Antibody variants against a DM13 domain

A phenylalanine on a loop, flanked by a glutamine and an asparagine, sat at the heart of this antibody's binding site. The target was a DM13 domain-containing protein from Alphaproteobacteria, and the binder was an Fv, a pair of heavy-chain and light-chain variable domains. Nothing was measured: all structures and effects on binding were computed predictions.

Target sequence: MNLSRRQFAGLTLSAAAVSMLGIQPTLAADSTRQGAFTGRSNHITTGAVSVVKKGDKTVVVLGKDFSFDGAPDPKLAFGTNGKYVKGTFIQKNLPKKNWTGASEHVVPAGIDTSKFDEVYLWCEQFNVPLGVAKIK

Starting antibody: VH: QVQLVQSGAEVKKPGASVKVSCKASGYTFTAYAIHWVRQAPGQGLEWMGWIYPAVGRTNYAQKVQGRVTMTADTSTSTAYMDLRSLRSDDTAVYYCARPGDKAAMDVWGQGTTVTVSS VL: DIVMTQTPLSLSVTPGQPASISCKSSQSLLLDEDGYALYWYLQKPGQPPQLLIYEASNRASGVPDRFSGSGSGTDFTLKISRVEAEDVGIYYCMQFLPERATFGQGTKVEIK

The two are predicted to dock like this:
């Protein structure tokens, strides 16, 4: 196992030494909100999703159990009050390799995800939701 | 350059089937759906359905549900529309079309004339 | 399915004069607070249809600014500020909501 804590601690730093290096011993995500997809528009979209904020970066994390049955031009986006909000999408389509399984998707700068309580998988070619996850 | 090139004109008898092809070029075939739209002589446009080639998912207009099969061959970048049990009122020009990122059908094939007569 | 009704079905226009075409849907075409699933196509004689307007009011690439779309809810309009000879053909509105399209009957535009 583990070079683990002992090998890392063979590089062991006291609390003072860590402070002198400017590294905080516990950097936590500023926030994590999570939920699970429910399919829409007769699509199967399931699995866990999280929106993780760390500093000035926000990442949408699809869980290992994520599963999507396919549609053209699928985009991750945000919404509130049961409605997708136009202009909130992560620009790249969700690649087919990520239609199942875990993946991470950086949210573009300029989107304040704290305004939204839903993550959408959206089909721009058909103008329909493929899946929606309420996040808390 | 994005193109959709369709197969040539067909003459069929009532009760027969027709299979129209639509060969795509200039884009990633599996990234877009293909719509089929027909137009009887002197009539308006009638949407028949779409296929999404990446997974073979289809959606058919109610009027042709049960008589139409849309397929795609991703190895040749070609979509197909097979219409069975032809009637004289299936005489039309059949178009394939690709939607853009705005859900609009922005690229159209040249059309395939299918004539159904006894 | 959503029914699309165009009026008029035929227009005869003196060159340089405006034209206006109405399209009404049997239910709202609202996508979100700022968009509608309403599209306009022109089919010139002997050609396949070509896109003019997407999402009710946005001109497609290469479409002259004499074409404009407007409307909301169930009521939509295509206007041509000055009809030219090249504008002859049949104009169709189309809806695509949620995943199934319907066209209006078409409006034939001719030059006097």
């Amino acid at each position: 196992m583990n070079l683990s804590r002992r090998q890392f601690a063979g590089l062991t730093l006291s609390a003072a030494a860590v402070s002198m290096l400017g590294i905080q011993p516990t950097l936590a995500a500023d926030s994590t909100r999570q939920g699970a997809f429910t399919g829409r528009s007769n699509h199967i979209t399931t699995g866990a999703v999280s929106v993780v904020k760390k500093g000035d970066k926000t990442v949408v994390v699809l869980g290992k159990d994520f599963s999507f049955d396919g549609a053209p031009d699928p985009k991750l986006a945000f919404g509130t009050n049961g409605k997708y909000v136009k202009g909130t999408f992560i620009q790249k389509n969700l690649p087919k390799k990520n239609w199942t399984g875990a993946s991470e998707h950086v949210v573009p700068a300029g989107i304040d995800t704290s305004k939204f309580d839903e993550v959408y998988l959206w089909c721009e070619q058909f103008n329909v939701p493929l899946g929606v996850a309420k996040i808390k | 350059q994005v193109q959709l090139v369709q197969s040539g004109a067909e003459v069929k008898k009532p009760g027969a089937s027709v299979k129209v092809s639509c060969k795509a070029s200039g884009y990633t075939f599996t990234a877009y759906a293909i719509h089929w739209v027909r137009q009887a002589p002197g009539q308006g446009l009638e949407w028949m359905g779409w296929i999404y080639p990446a997974v073979g998912r289809t959606n058919y207009a109610q009027k042709v549900q049960g008589r139409v099969t849309m397929t795609a061959d991703t190895s040749t970048s070609t979509a197909y529309m097979d219409l069975r049990s032809l009637r004289s009122d299936d005489t039309a020009v059949y178009y394939c079309a690709r939607p853009g990122d705005k859900a609009a059908m922005d690229v159209w094939g040249q059309g395939t004339t299918v004539t159904v007569s006894s | 399915d959503i029914v699309m009704t165009q009026t008029p079905l035929s227009l005869s226009v003196t060159p340089g004069q405006p034209a206006s075409i109405s399209c009404k849907s049997s239910q709202s075409l609202l996508l979100d607070e700022d968009g509608y699933a309403l599209y306009w196509y022109l089919q010139k004689p002997g050609q396949p249809p070509q896109l003019l307007i997407y999402e009710a009011s946005n001109r497609a690439s290469g479409v002259p600014d004499r074409f404009s779309g407007s409307g909301s809810g169930t009521d939509f309009t295509l206007k041509i500020s000055r009809v030219e000879a090249e504008d002859v053909g049949i104009y169709y509105c189309m809806q695509f909501l949620p995943e199934r399209a319907t066209f209006g009957q078409g409006t034939k535009v001719e030059i006097k």

Residues are numbered sequentially along each chain, without an antibody numbering scheme. At the start, the target's phenylalanine, F126, lay against heavy-chain A33 and W50 and light-chain F96 and E99. The antibody's binding loops, or CDRs, also reached the surrounding surface. Each variant was built on and compared with the reference, meaning the best design up to that point.

1. Heavy-chain R57S and D101Y were predicted to be tolerated together, with no clear gain, so the reference stayed. In CDR-H2, R57 had formed a salt bridge with target D69, hydrogen-bonded to the backbone of target N42 and rested on target H43. In CDR-H3, D101 had sat near the like charge of target D73. Relief of repulsion may have offset the loss of arginine, but the variant could not be placed reliably enough to tell.

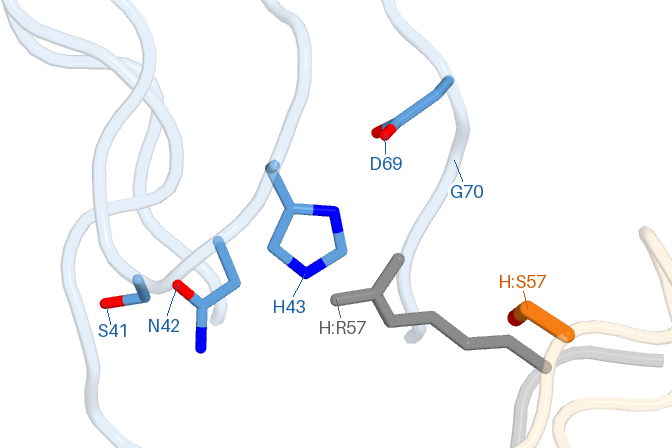
Heavy-chain R57S near target N42, H43 and D69, with the old side chain in gray, the new one in orange and target residues in blue. The close-ups each come from a single predicted structure, whose polar contacts are dashed; the text goes by what most predictions agree on, which may be fewer bonds.

2. With heavy-chain D101R and light-chain F96L, predicted affinity fell. Arginine offered an opposite charge to target D73, while leucine removed a CDR-L3 ring that had lain against target F126. Losing that aromatic pairing could have outweighed any electrostatic benefit, though the binding geometry was uncertain and either substitution could have been responsible.

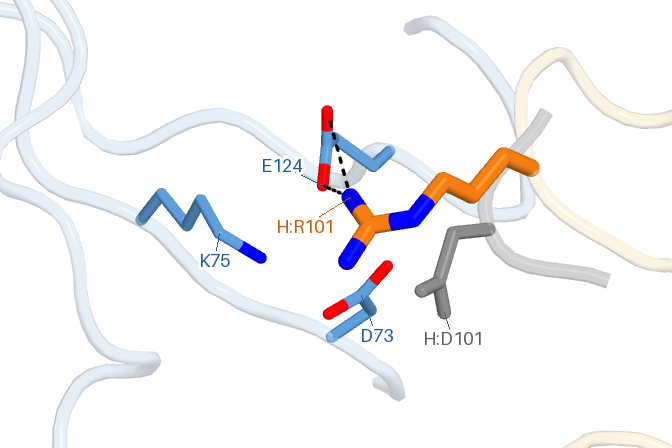
Heavy-chain D101R beside target D73, K75 and E124.

3. Heavy-chain A33H was predicted to weaken binding. This CDR-H1 alanine had touched target F126 while its backbone hydrogen-bonded to target Q125. No dependable arrangement emerged for the variant, but a histidine ring probably needed more room than such a close approach allowed.

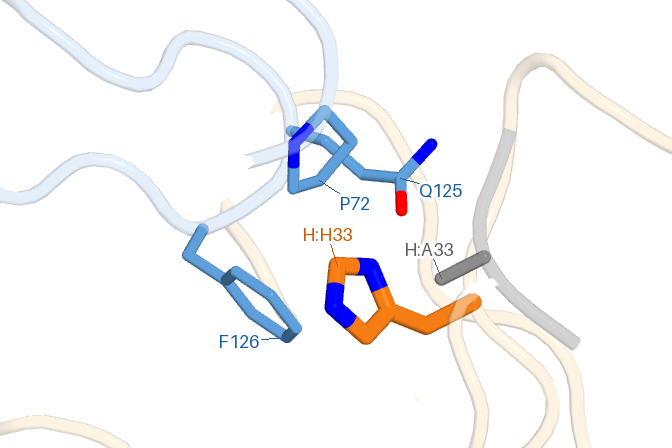
Heavy-chain A33H with target P72, Q125 and F126.

4. Heavy-chain Y52L was expected to hurt. The CDR-H2 tyrosine had covered target A71, P72 and W99 and hydrogen-bonded to the backbone of that alanine. Leucine kept the hydrophobic character but had neither a flat ring to lay against proline nor a hydroxyl. Those losses were a plausible cause, although the new contacts remained unresolved.

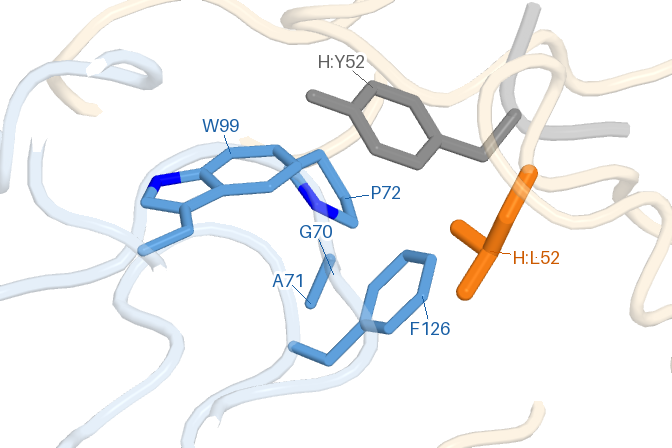
Heavy-chain Y52L near target A71, P72 and W99.

5. Heavy-chain A54F and light-chain G35T were predicted to strengthen binding greatly, and this variant became the reference. In CDR-H2, a backbone hydrogen bond from A54 to target K96 gave way to a ring resting against target K96 and W99. In CDR-L1, threonine hydrogen-bonded to target K86, where glycine had made no lasting contact. Elsewhere, heavy-chain R57 gained a hydrogen bond to the backbone of target S41, and heavy-chain Y52 lost touch with target W99. Both new side chains seemed to reach underused surface, but their contributions could not be separated.

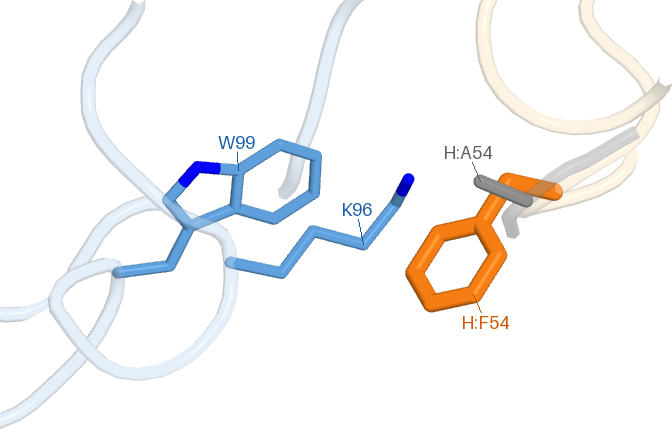
Heavy-chain A54F beside target K96 and W99.

6. With heavy-chain F54Y, predicted affinity rose, and the tyrosine was carried forward. Either ring lay against target K96 and W99, so the contacts did not explain the gain. The hydroxyl may have suited the partly polar surroundings of a lysine while leaving the aromatic packing intact.

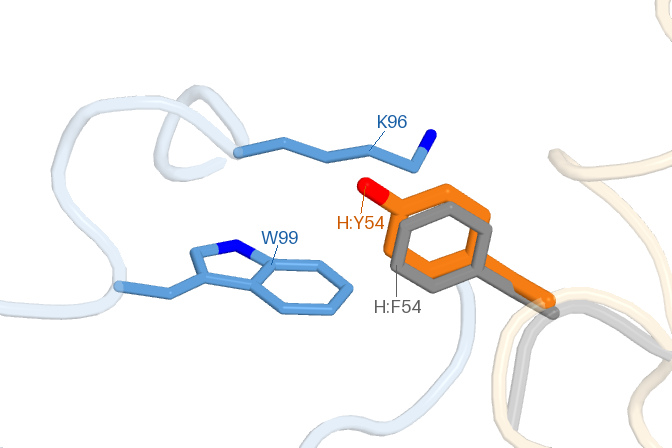
Heavy-chain F54Y beside target K96 and W99.

7. Heavy-chain Y32R and Y52E were predicted to be severely damaging. In the reference, Y32 of CDR-H1 leaned on target Q125, while Y52 met target A71, P72 and, once again, W99. The variant found no well-defined position on the target. Flexible, charged side chains were probably poor replacements for two broad rings.

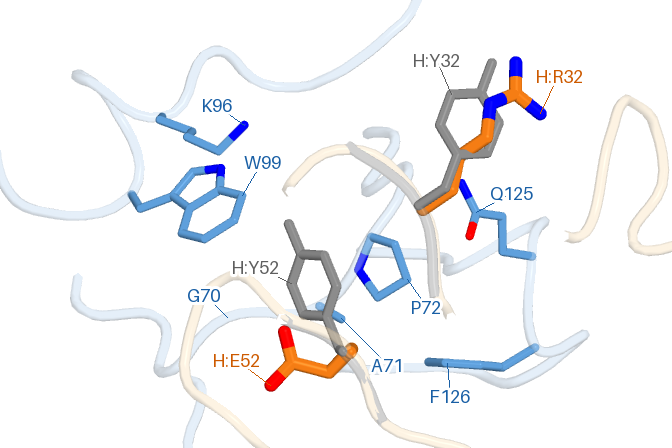
Heavy-chain Y52E and Y32R, laid onto the earlier design's pose, near target A71, P72, W99 and Q125.

8. Heavy-chain D101G made predicted binding much weaker. The aspartate had been close to target D73, so removing its charge might have seemed attractive. The old contacts did not account for the result, and the new ones could not be determined. One possibility was that the aspartate helped shape CDR-H3 and glycine left the loop too flexible.

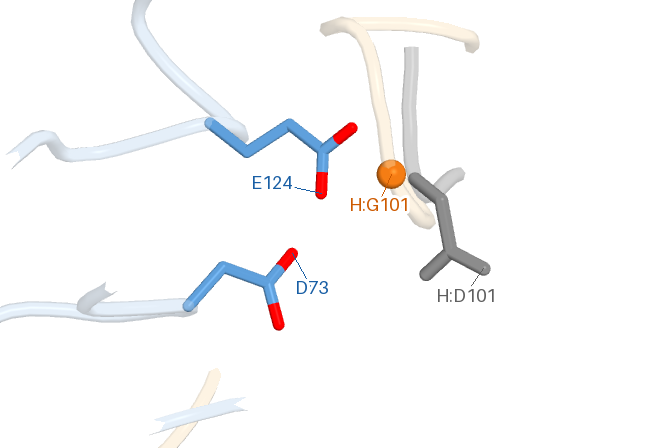
Heavy-chain D101G near target D73 and E124.

9. When heavy-chain Y54D was paired with heavy-chain A103I, predicted affinity fell sharply. Aspartate could in principle have attracted target K96, but it lacked the ring that had spanned that lysine and target W99. In CDR-H3, isoleucine may have crowded target Q125, which A103 had touched. Without a trustworthy structure, both explanations remained inferences.

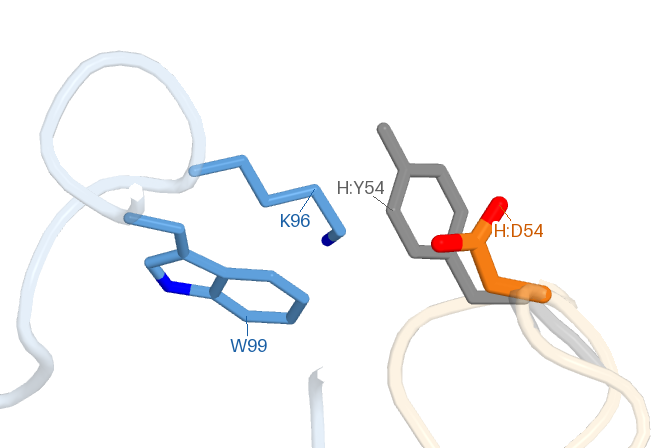
Heavy-chain Y54D, laid onto the earlier design's pose, with target K96 and W99.

10. Heavy-chain A31N and light-chain D32S were predicted to be advantageous, and both entered the reference. The CDR-H1 asparagine kept alanine's backbone hydrogen bond to target Q125 and added one to target K96, a natural partner for an amide oxygen. In CDR-L1, aspartate had hydrogen-bonded to target Y84 and touched target K86, whereas serine simply rested against Y84. The new bond was a plausible source of the gain, but neither substitution was tried alone.

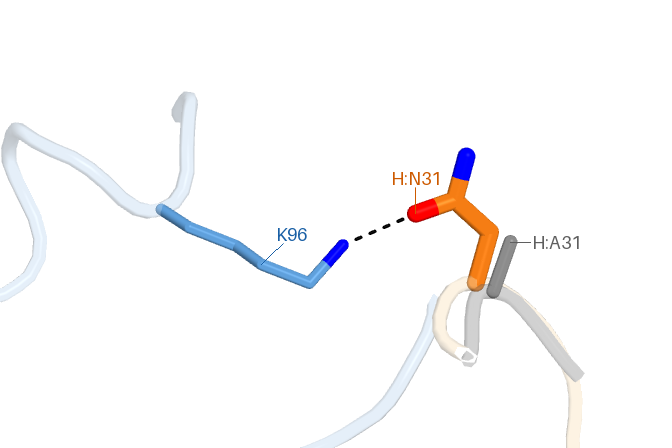
Heavy-chain A31N beside target K96.

11. Heavy-chain N31H and Y32S gave weaker predicted binding. Histidine preserved the hydrogen bonds that asparagine had made with target K96 and Q125. Serine, however, only grazed target P72 and Q125, where tyrosine had lain against the glutamine. This suggested that the missing ring was the larger cost. Heavy-chain K102 also ceased to sit near the like charge of target K86, which did not rescue the variant.

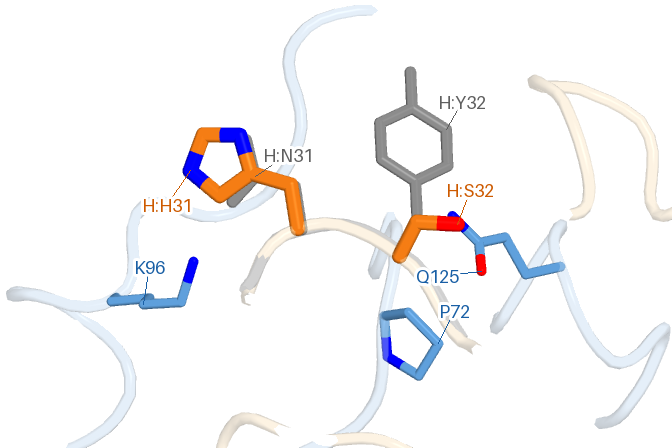
Heavy-chain N31H and Y32S with target P72, K96 and Q125.

12. Heavy-chain H35M and W50M were expected to hurt badly. W50 in CDR-H2 had pressed against target F126, while H35 in CDR-H1 had only brushed it. The variant's placement was uncertain, but flexible methionines probably could not reproduce the rigid wall that tryptophan had offered the phenylalanine.

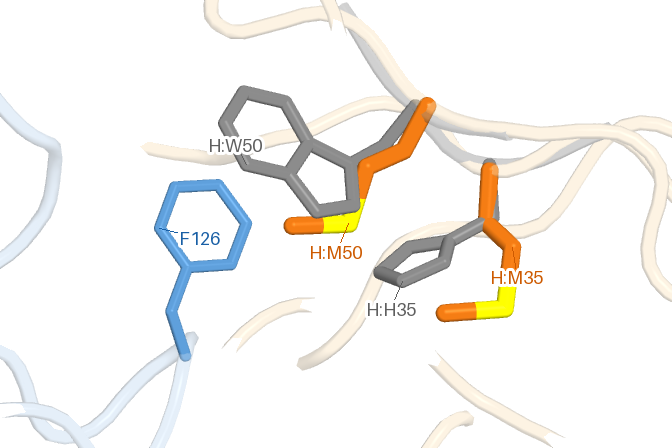
Heavy-chain W50M and H35M, laid onto the earlier design's pose, beside target F126.

13. Combining heavy-chain D101G with light-chain L97K was predicted to weaken binding. The antibody adopted a different pose, in which the glycine's backbone hydrogen-bonded to the backbone of target D73 and to target N93, replacing the encounter between like charges. In CDR-L3, leucine had skimmed target N127, and lysine found no steady partner. New hydrogen bonds in a rearranged complex thus did not guarantee a better prediction overall.

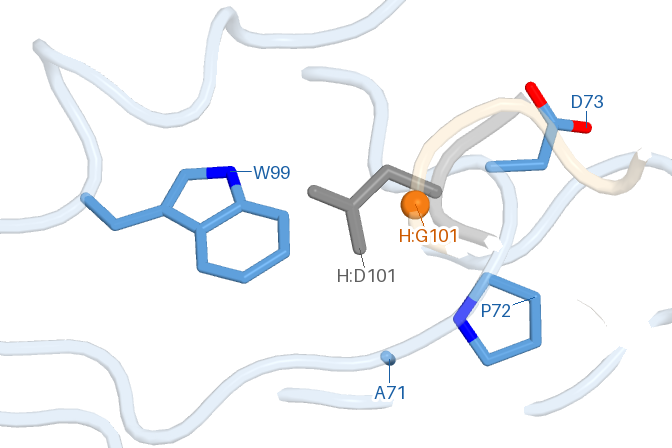
Heavy-chain D101G, with the old binder laid onto the new pose, near target A71, P72, D73 and W99.

14. With heavy-chain W50V and light-chain Y39Q, predicted affinity fell steeply. Valine was probably too small to replace tryptophan against target F126. Glutamine could form hydrogen bonds, but may have lacked the reach to keep the one between Y39 of CDR-L1 and target N127. No reliable complex was available to check either idea.

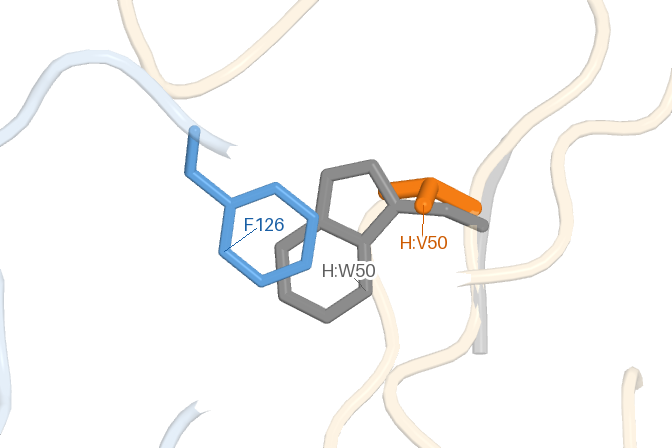
Heavy-chain W50V, laid onto the earlier design's pose, beside target F126.

15. Heavy-chain R57A and light-chain Y39H were predicted to be damaging. Arginine had hydrogen-bonded to the backbones of target S41 and N42 and touched target H43, while tyrosine had bonded to target N127. Neither replacement held a consistent contact. Light-chain E99 gained a backbone hydrogen bond with target F126, and heavy-chain D101 was no longer close to target D73, but these shifts did not compensate. Since losing R57 had been tolerated in variant 1, Y39 may have mattered more, although the backgrounds differed.

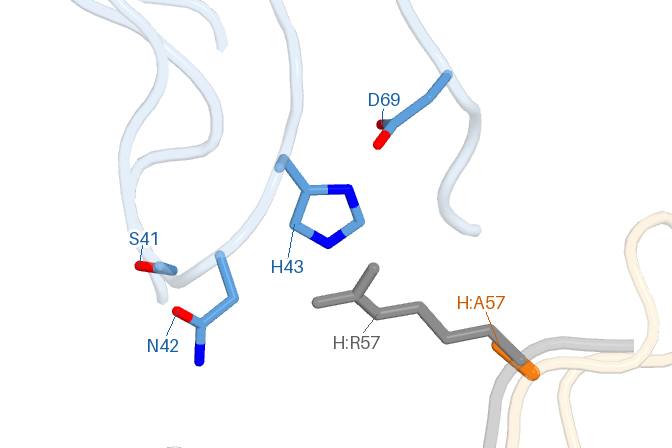
Heavy-chain R57A near target S41, N42, H43 and D69.

16. Heavy-chain Y52R and Y54N left predicted binding far weaker. Between them, these CDR-H2 tyrosines had covered target G70, A71, P72, K96 and W99. The variant had no clear binding geometry, but its polar side chains were probably ill suited to a patch built around proline and tryptophan.

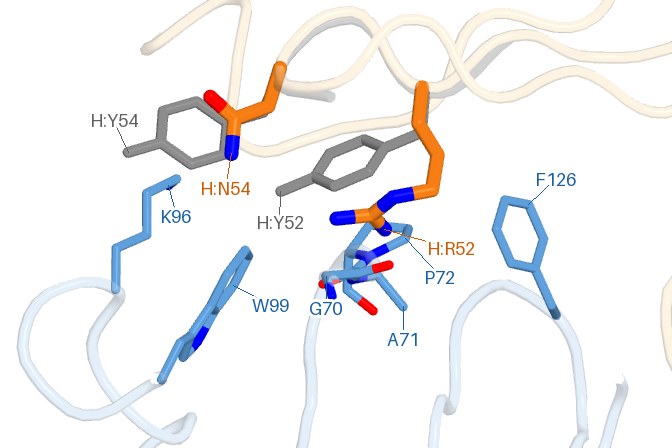
Heavy-chain Y52R and Y54N, laid onto the earlier design's pose, near target A71, P72, K96 and W99.

17. Heavy-chain Y54L and light-chain T35R were predicted to weaken binding greatly. Leucine removed the aromatic face next to target K96 and W99, and arginine brought bulk and positive charge to where threonine had rested against target K86. Poorer packing and repulsion were both plausible, though the variant could not be positioned with any certainty.

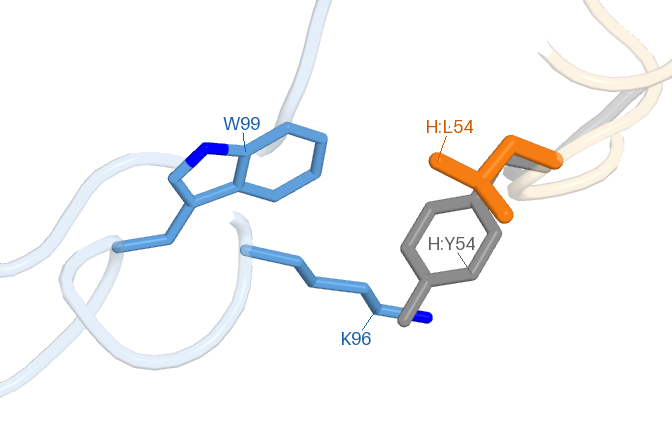
Heavy-chain Y54L beside target K96 and W99.

The best design overall was variant 10, which differed from the start by heavy-chain A31N and A54Y and light-chain D32S and G35T. Its predicted binding was far stronger than the starting antibody's, and its modelled interface was well defined.

Final antibody: VH: QVQLVQSGAEVKKPGASVKVSCKASGYTFTNYAIHWVRQAPGQGLEWMGWIYPYVGRTNYAQKVQGRVTMTADTSTSTAYMDLRSLRSDDTAVYYCARPGDKAAMDVWGQGTTVTVSS VL: DIVMTQTPLSLSVTPGQPASISCKSSQSLLLSEDTYALYWYLQKPGQPPQLLIYEASNRASGVPDRFSGSGSGTDFTLKISRVEAEDVGIYYCMQFLPERATFGQGTKVEIK

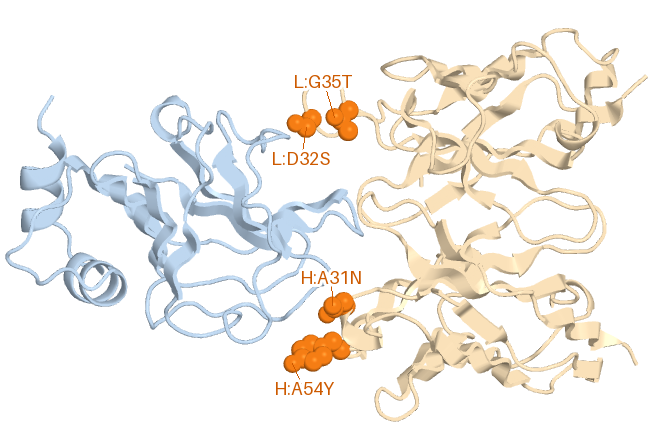
The whole final complex, with the target in pale blue, the antibody in pale orange and side chains that differ from the start as orange spheres.

The predictions favored an aromatic enclosure for target F126, formed by heavy-chain W50 and light-chain F96, with a small alanine at heavy-chain position 33. On either side, heavy-chain Y32 and A103 supported target Q125, and light-chain Y39 hydrogen-bonded to target N127. Around target P72, K96 and W99, they favored tyrosines at heavy-chain positions 52 and 54. Single substitutions supported those two tyrosines and A33, while the other preferences rested on paired changes.

At the edges, the predictions favored compact polar side chains: asparagine at heavy-chain position 31 for target K96, and serine and threonine at light-chain positions 32 and 35 for target Y84 and K86. Salt bridges from light-chain E55 to target K86 and from heavy-chain K102 to target E124 were present but untested. The changes to avoid, by these predictions, were trading interface rings for aliphatic, charged or small polar side chains, adding bulk at heavy-chain A33, and replacing heavy-chain D101 with glycine merely because its charge looked out of place.